# Varying a minibinder against ribonuclease VapC

The target was ribonuclease VapC from a Geodermatophilaceae bacterium.

Target sequence: MTRVLLDANVFLHAIGSDAVLRPACRRVLSMVEAGELVGEASALIVDEIVHVRNRRLGDRQQAVADGTAAAALCLLHPVAQEDVEAAMGLFVEAPRLQMRDAIHAAVARRYGLSVVLSRDRGFDGIPGLRRVDPADVEAIAALVAGSG

Starting binder: NYNEKAFKVAVKFLFDLKIDDVDGKSPKDKEEYKREVMEMLKERVRKIMERNRKKREERERRRHRRR

Structure prediction before any mutation:
């Protein structure tokens, strides 16, 4: 089965208001539920989800519930000191890459992932990783078929 | 209930539920039907969570064994 790194925004769009990204991200998460993709993530996505949802809702209990649900639906990987060190190297060499995304990329590479599902072009050009847009239906279908 | 809130969000991540279309049912029967559907979907979510927890534990055992 094809293993993919899930960006925190996949979960945020799935419960957000964007008319295109919400159904697209829900579709991806349903494929993970069905076992058609293996959805993996760094534990840092929980921090991102709780932060964004608390800021938007002003409800700490609901924000934690949102992060808890996301953590339960994917295989989470710890963020170790070596990931942060590798991420700093990626961050220096890739000027469009945000530090938090560099951490996601470092974790993905350490756990042997080669695909990240994200709309953030900052992931483009990271050695060993291919970015796939969760709204790109044909690219997602190719990932599912390639797991065969 | 904290756990209840998390399960409701997990269902929302996965499903675009339209369970209001229950023509011909009384308000009481409609509420019972909605409750039963939600409990069934929560049980599916619980199974995913357990599967992923087991995968994480097995994966960490393999990494420790390599050291």
């Amino acid at each position: 089965m094809t293993r993919v790194l899930l960006d925190a925004n996949v979960f945020l769009h799935a419960i957000g208001s964007d008319a295109v990204l919400r159904p697209a991200c829900r579709r991806v998460l349903s494929m993970v539920e069905a076992g058609e993709l293996v959805g993996e993530a760094s534990a840092l996505i929980v921090d991102e989800i709780v932060h964004v949802r608390n800021r938007r809702l002003g409800d700490r209990q609901q924000a934690v519930a949102d992060g808890t649900a996301a953590a339960a639906l994917c295989l989470l990987h710890p963020v170790a000191q070596e990931d942060v060190e590798a991420a700093m190297g990626l961050f220096v060499e890739a000027p469009r890459l945000q530090m938090r995304d560099a951490i996601h990329a470092a974790v993905a590479r350490r756990y042997g992932l080669s695909v990240v599902l994200s709309r953030d072009r900052g992931f483009d050009g990271i050695p060993g990783l291919r970015r796939v847009d969760p709204a790109d239906v044909e690219a997602i279908a190719a990932l599912v078929a390639g797991s065969g | 209930n904290y756990n209840e809130k998390a399960f409701k969000v997990a269902v929302k991540f996965l499903f675009d539920l339209k369970i209001d279309d229950v023509d011909g049912k009384s308000p009481k029967d409609k509420e019972e039907y909605k409750r039963e559907v939600m409990e069934m979907l929560k049980e599916r979510v619980r199974k995913i969570m357990e599967r992923n927890r087991k995968k994480r534990e097995e994966r960490e055992r393999r990494r420790h064994r390599r050291r």

All structures and binding outcomes here were computed, and none was tested by experiment.

## N52D and R59Q

In the binder's second helix, N52 hydrogen-bonded to the backbone of target A72, and R59 rested against target H77. Of the starting design and the N52D/R59Q variant, the better predicted binder was the starting design, which remained the parent.

The variant could not be placed reliably on the target. Aspartate lacks asparagine's hydrogen-bond donor and glutamine is shorter than arginine, so either replacement could have contributed.

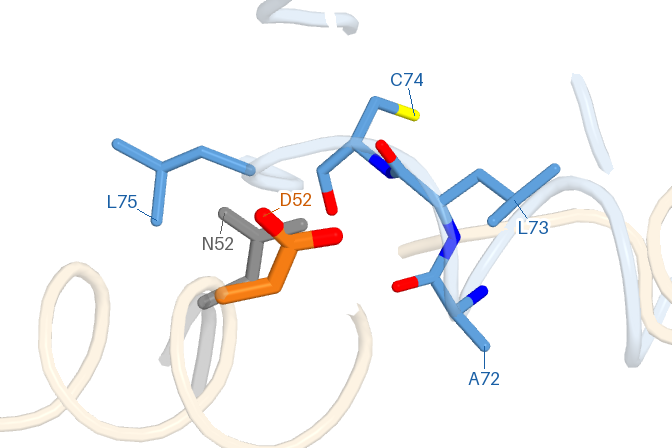
N52D near target A72, L73, C74 and L75, with the old side chain gray, the new one orange and target residues blue. The close-ups each come from a single predicted structure, whose polar contacts are dashed; a bond that most other predictions lack is treated as absent in the text.

## K55L and H64Y

Further along the second helix, binder K55 lay against target L75, while binder H64 had no lasting contact. The prediction for K55L/H64Y was a large rise in binding, and this variant became the parent.

L55 kept the L75 contact, and Y64 stayed unengaged. Binder V9 gained target T68 as binder Y2 and A6 drew away from it, and binder L17 picked up target A14 and a backbone hydrogen bond to R26. Leucine plausibly suited the nonpolar patch better than charged lysine, although neither replacement was tested alone.

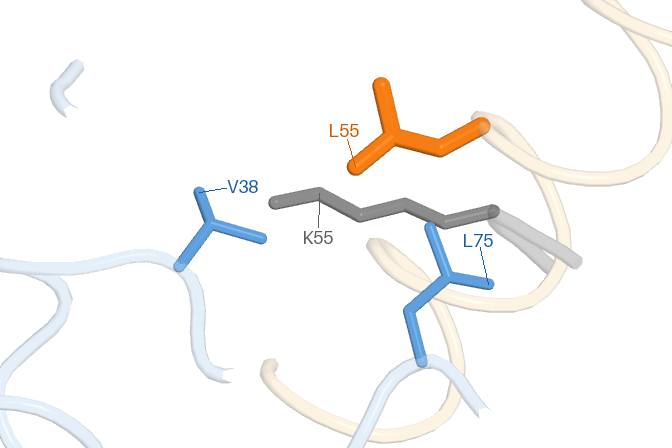
K55L beside target V38 and L75.

## L55F

Binder L55, which leaned on target L75, was replaced by phenylalanine. The variant was expected to bind far more weakly than the parent and was set aside.

F55 still touched L75, so the contacts did not explain the drop. The larger, rigid ring may have fitted less well than leucine.

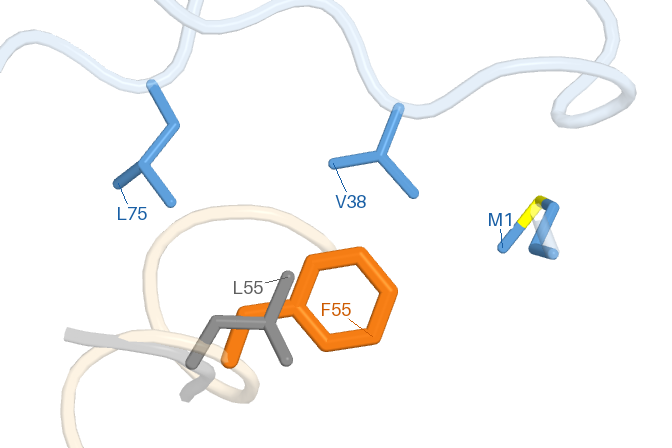
L55F among target M1, V38 and L75.

## V9S and R59E

Binder V9, in the first helix, sat against target A65, T68 and A69. Binder R59 now touched target Y111, close to the like-charged target R3. With V9S/R59E, the modelled hold on the target loosened greatly, and the parent was kept.

S9 hydrogen-bonded to target Q62 and D66, and E59 still touched Y111. The binder shifted, and its L17 lost target A14 and R26. Serine may have traded useful nonpolar packing for polar partners, and any relief of repulsion at position 59 did not rescue the pair.

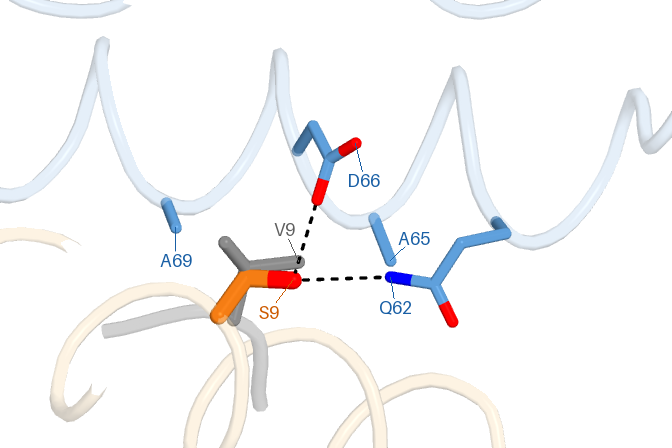
V9S near target Q62, A65, D66 and A69.

## V9T and D20S

Binder V9 covered target A65, T68 and A69, while binder D20, later in the same helix, formed salt bridges with target R22 and R26. The predicted interface of V9T/D20S was far poorer than the parent's, so neither replacement was retained.

T9 hydrogen-bonded to target Q62 and D66 and touched A69, while S20 found no stable partner. Again the binder moved and L17 lost its contacts. Threonine is close to valine in shape, so the repeated shift suggested that a hydroxyl here drew the helix out of position.

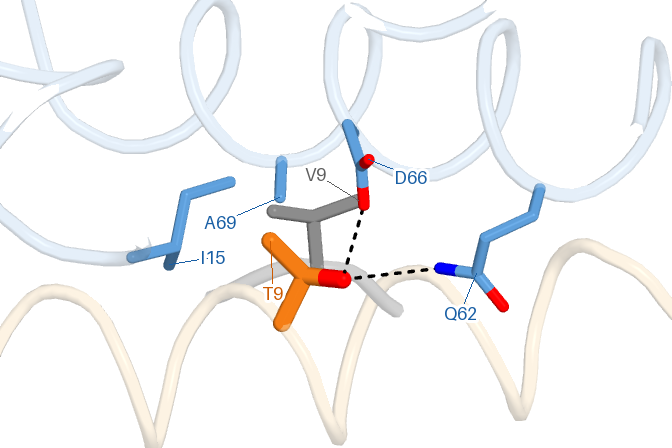
V9T with target I15, Q62, D66 and A69.

## A6D and L41F

Binder A6 only grazed target T68 and A72, and binder L41, in the second helix, just brushed target E33. Between the parent and A6D/L41F, the predictions favored the parent by a wide margin.

D6 pressed against T68 and F41 against E33, but the salt bridge from binder K18 to E33 disappeared. The ring may have disturbed that pairing, or the aspartate may have been costly to bury.

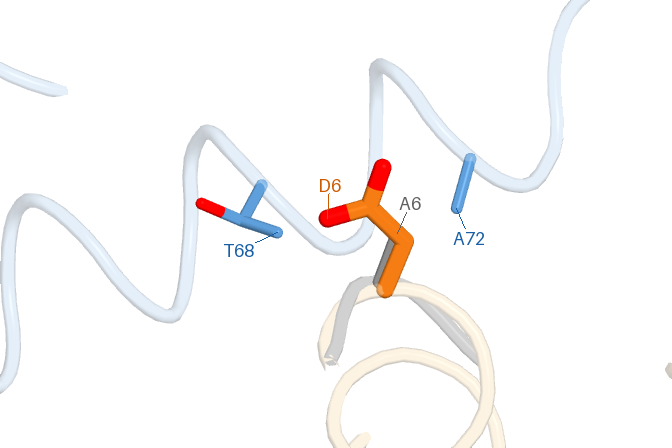
A6D next to target T68 and A72.

## L14R and R56A

Binder L14, in the first helix, contacted target E33 and L73, and binder R56, in the second, lay along target L75. The computed call for L14R/R56A was binding sharply down, and the parent stayed.

No dependable bound arrangement emerged. Arginine might have paired with E33, but it would also have brought charge against L73, while alanine removed most of the side chain covering L75. The two effects could not be separated.

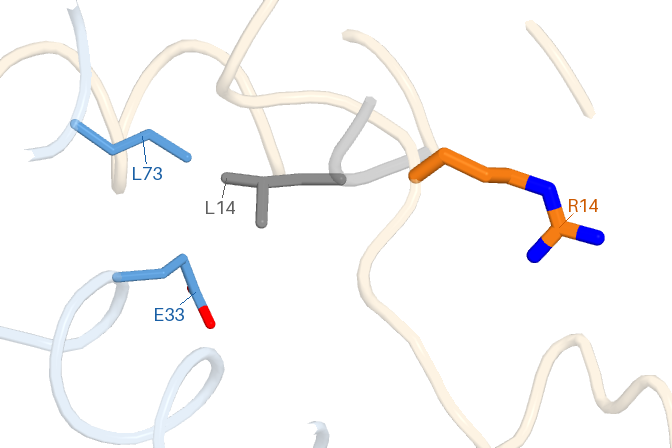
L14R near target E33 and L73.

## I48E

Binder I48, midway along the second helix, nestled against target E33 and L73. The I48E variant was predicted to bind much more weakly than the parent and was dropped.

Its position on the target was uncertain. A carboxylate here would probably have been repelled by E33 and poorly solvated beside L73.

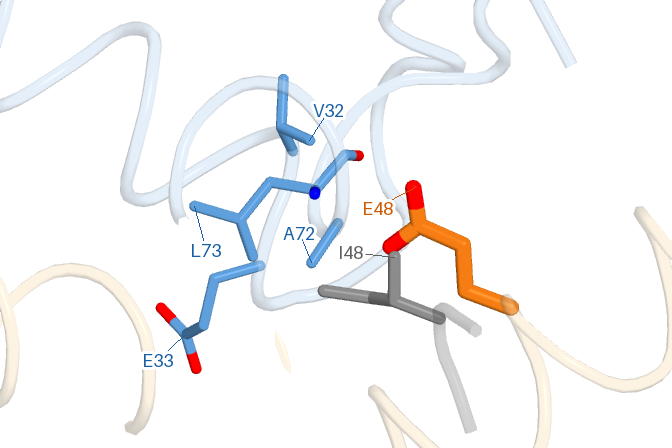
I48E facing target V32, E33, A72 and L73.

## A10Q

Binder A10, in the first helix, set its methyl group against target L73. With A10Q, the predicted grip slackened greatly, leaving the parent in place.

Q10 instead touched target A69 and hydrogen-bonded to its backbone, while binder L17 lost target A14. The new bond apparently did not repay the cost of fitting a longer side chain into a tight space.

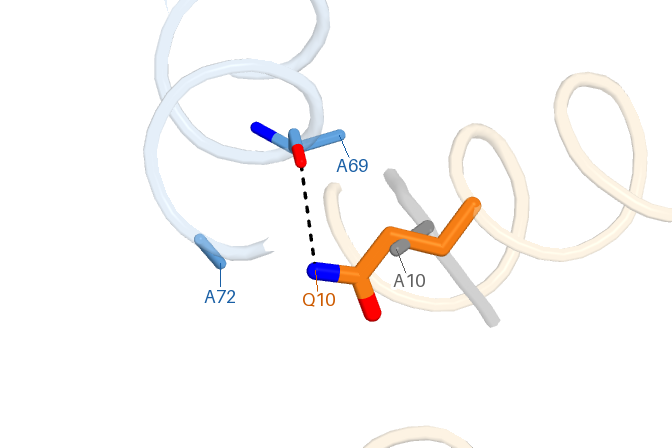
A10Q beside target A69 and A72.

## I48V

Binder I48, in contact with target E33 and L73, was shortened by one carbon to valine. The computed interface was far worse than the parent's, and isoleucine was kept.

V48 touched the same two residues, but the binder settled differently. Its Y2 gained target T68 and A72, while its V9 lost T68 and its L17 lost A14 and the R26 hydrogen bond. Nonpolar character alone seemed insufficient, and isoleucine's full length may have set how the helices sat.

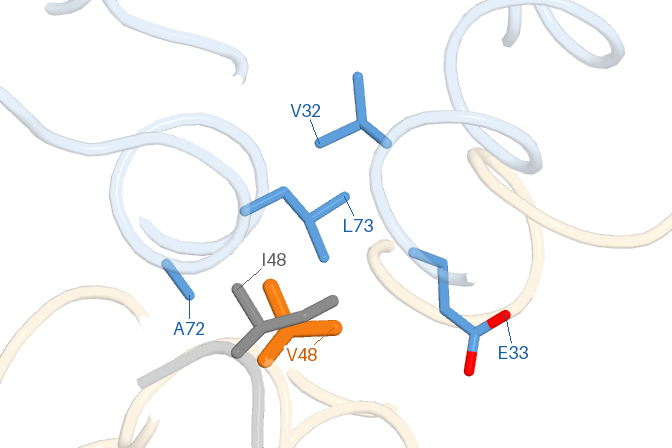
I48V among target V32, E33, A72 and L73.

## I48H and R56F

These replacements put rings at binder I48, which met target E33 and L73, and binder R56, which met target L75. Of the two designs, the parent was by far the better predicted binder and was retained.

The model found no convincing placement for the variant. A flat, polar histidine probably filled the isoleucine site poorly, in keeping with the other changes there, but R56F may have shared the blame.

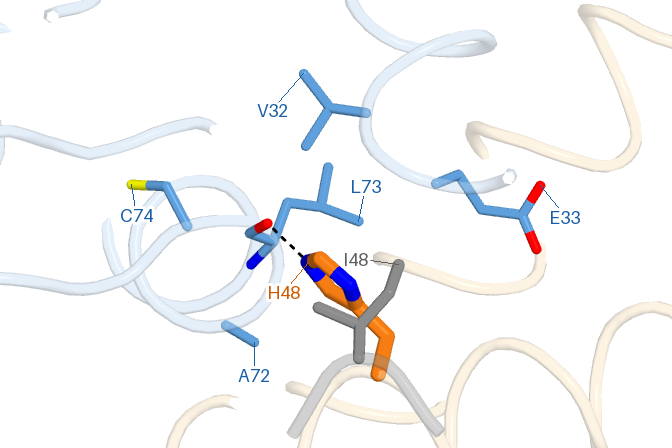
I48H near target V32, E33, A72, L73 and C74.

## A10I and N52R

Binder A10 touched target L73, while binder N52 hydrogen-bonded to the backbone of target C74 and rested on L75. Predicted binding for A10I/N52R fell steeply, and the parent carried on.

The bound geometry was unresolved. Both replacements added bulk close to the target, so crowding was a plausible cause, though it could not be assigned to either one.

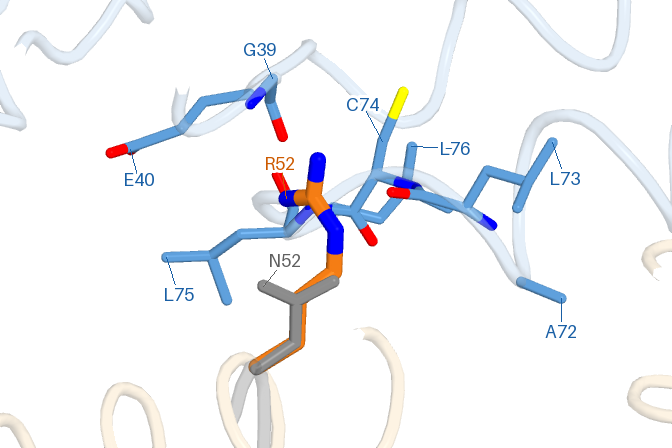
N52R near target G39, E40 and the stretch from A72 to L76.

## R44H

Binder R44, in the second helix, lay against target E33 and formed a salt bridge with it. The R44H variant was expected to bind more strongly than the parent and took its place.

H44 stayed against E33, now through a hydrogen bond. Binder K18 gained a hydrogen bond to target S30, binder D21 a salt bridge to target R26, and binder R59 a contact with target H77, although binder F13 lost target L29. The compact histidine may have let the binder settle more closely while still satisfying E33.

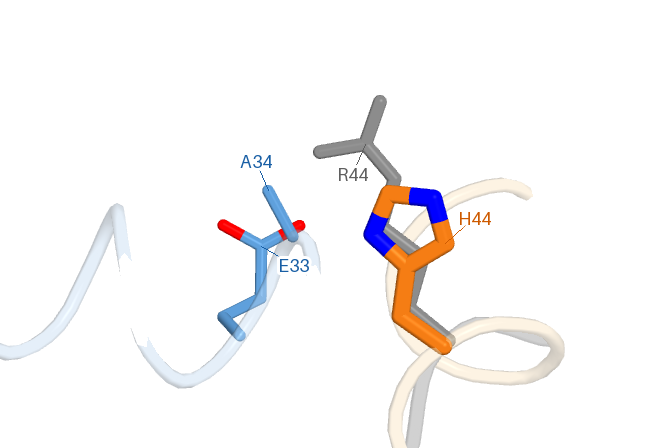
R44H beside target E33 and A34.

## L17M and R65P

Binder L17 touched target A14 and R26, with a backbone hydrogen bond to the latter. Binder R65, near the C-terminus, had no persistent partner. With L17M/R65P, the modelled hold was essentially unchanged, so the parent was kept.

M17 preserved the R26 contacts and exchanged A14 for target L29, while P65 remained unengaged. The salt bridge from binder D21 to R26 was lost. Flexible, nonpolar methionine appeared to be a workable substitute for leucine.

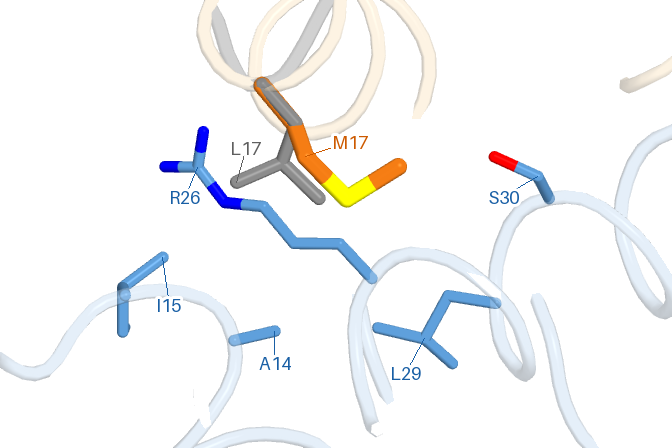
L17M among target A14, I15, R26, L29 and S30.

## R65P

Binder R65, which made no sustained contact with the target, was changed to proline on its own. The predicted interface was about equal to the parent's, and the replacement was not adopted.

P65 also stayed clear of the target, and a helix-breaking residue probably mattered little so near the chain end. Binder D21 again lost its bridge to target R26, suggesting that this bridge was dispensable.

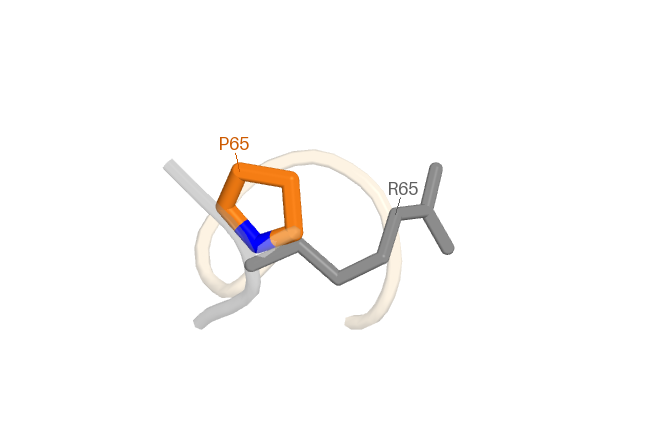
R65P, with no target residue close enough to be drawn.

## D20S

Binder D20 lay against target R26 and formed salt bridges with both R22 and R26. Between the parent and D20S, neither was the better predicted binder, and the parent remained.

S20 hydrogen-bonded to R26, which apparently sufficed at a site where water could compete for the charges. This pointed to V9T as the likelier cause of the V9T/D20S loss, although that variant had a different parent.

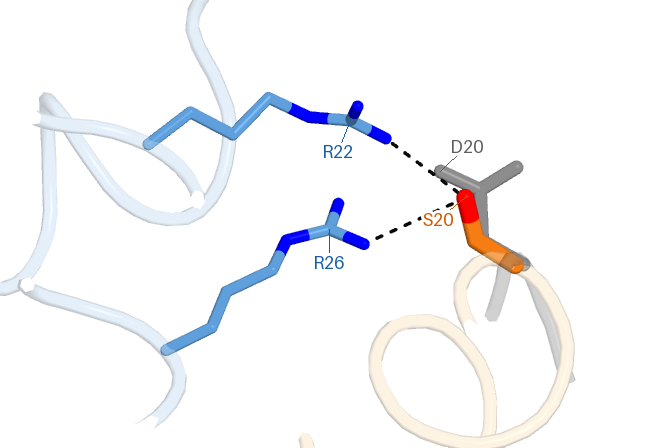
D20S near target R22 and R26.

## R51H

Binder R51, in the second helix, reached across to target V38. The computed call for R51H was a large fall in binding, and the parent was kept.

The variant had no well-defined position on the target. Histidine may have been too short to reproduce the packing of arginine's long chain.

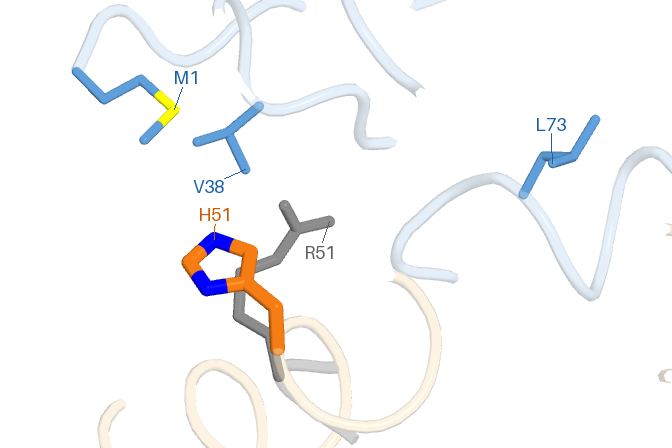
R51H near target M1, V38 and L73.

## The resulting design and the target's preferences

The best design carried K55L, H64Y and R44H. It had a confidently modelled interface and was predicted to bind far better than the starting design.

Its sequence: NYNEKAFKVAVKFLFDLKIDDVDGKSPKDKEEYKREVMEMLKEHVRKIMERNRKLREERERRRYRRR

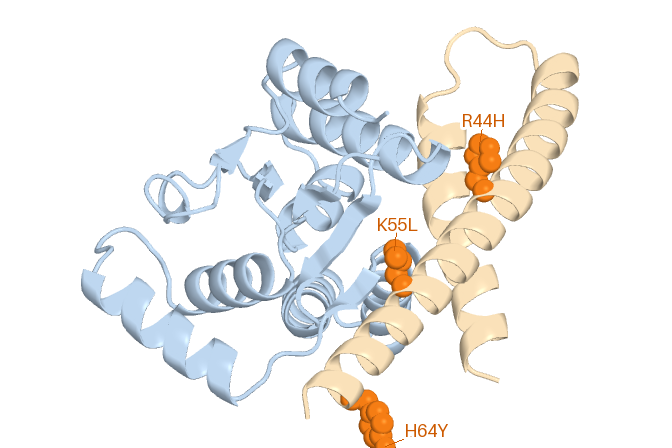
The whole complex, with the target pale blue, the binder pale orange and the side chains that differ from the start as orange spheres.

The predictions favored a closely fitted, largely nonpolar core around target A69, L73 and L75. On the binder's first helix, that meant valine at 9, a small alanine at 10, leucine at 14 and leucine or methionine at 17. Binder F13 covered target F11, I15 and A69 but was never varied. On the second helix, the predictions favored isoleucine at 48, a long arginine at 51 and leucine at 55. Binder N52, R56 and R59 lined target C74 to H77 and seemed worth keeping, though they were only changed in pairs with other positions.

Around the core, target E33 was paired with binder K18 and H44, and histidine was preferred to arginine at 44. The salt bridges from binder D20 and D21 looked optional, and position 65 tolerated even proline.

The predictions argued against hydroxyl groups at 9, extra bulk at 10 or 55, an acid or a smaller residue at 48, and a shorter side chain at 51. New hydrogen bonds did not make up for disturbing the modelled fit of the core.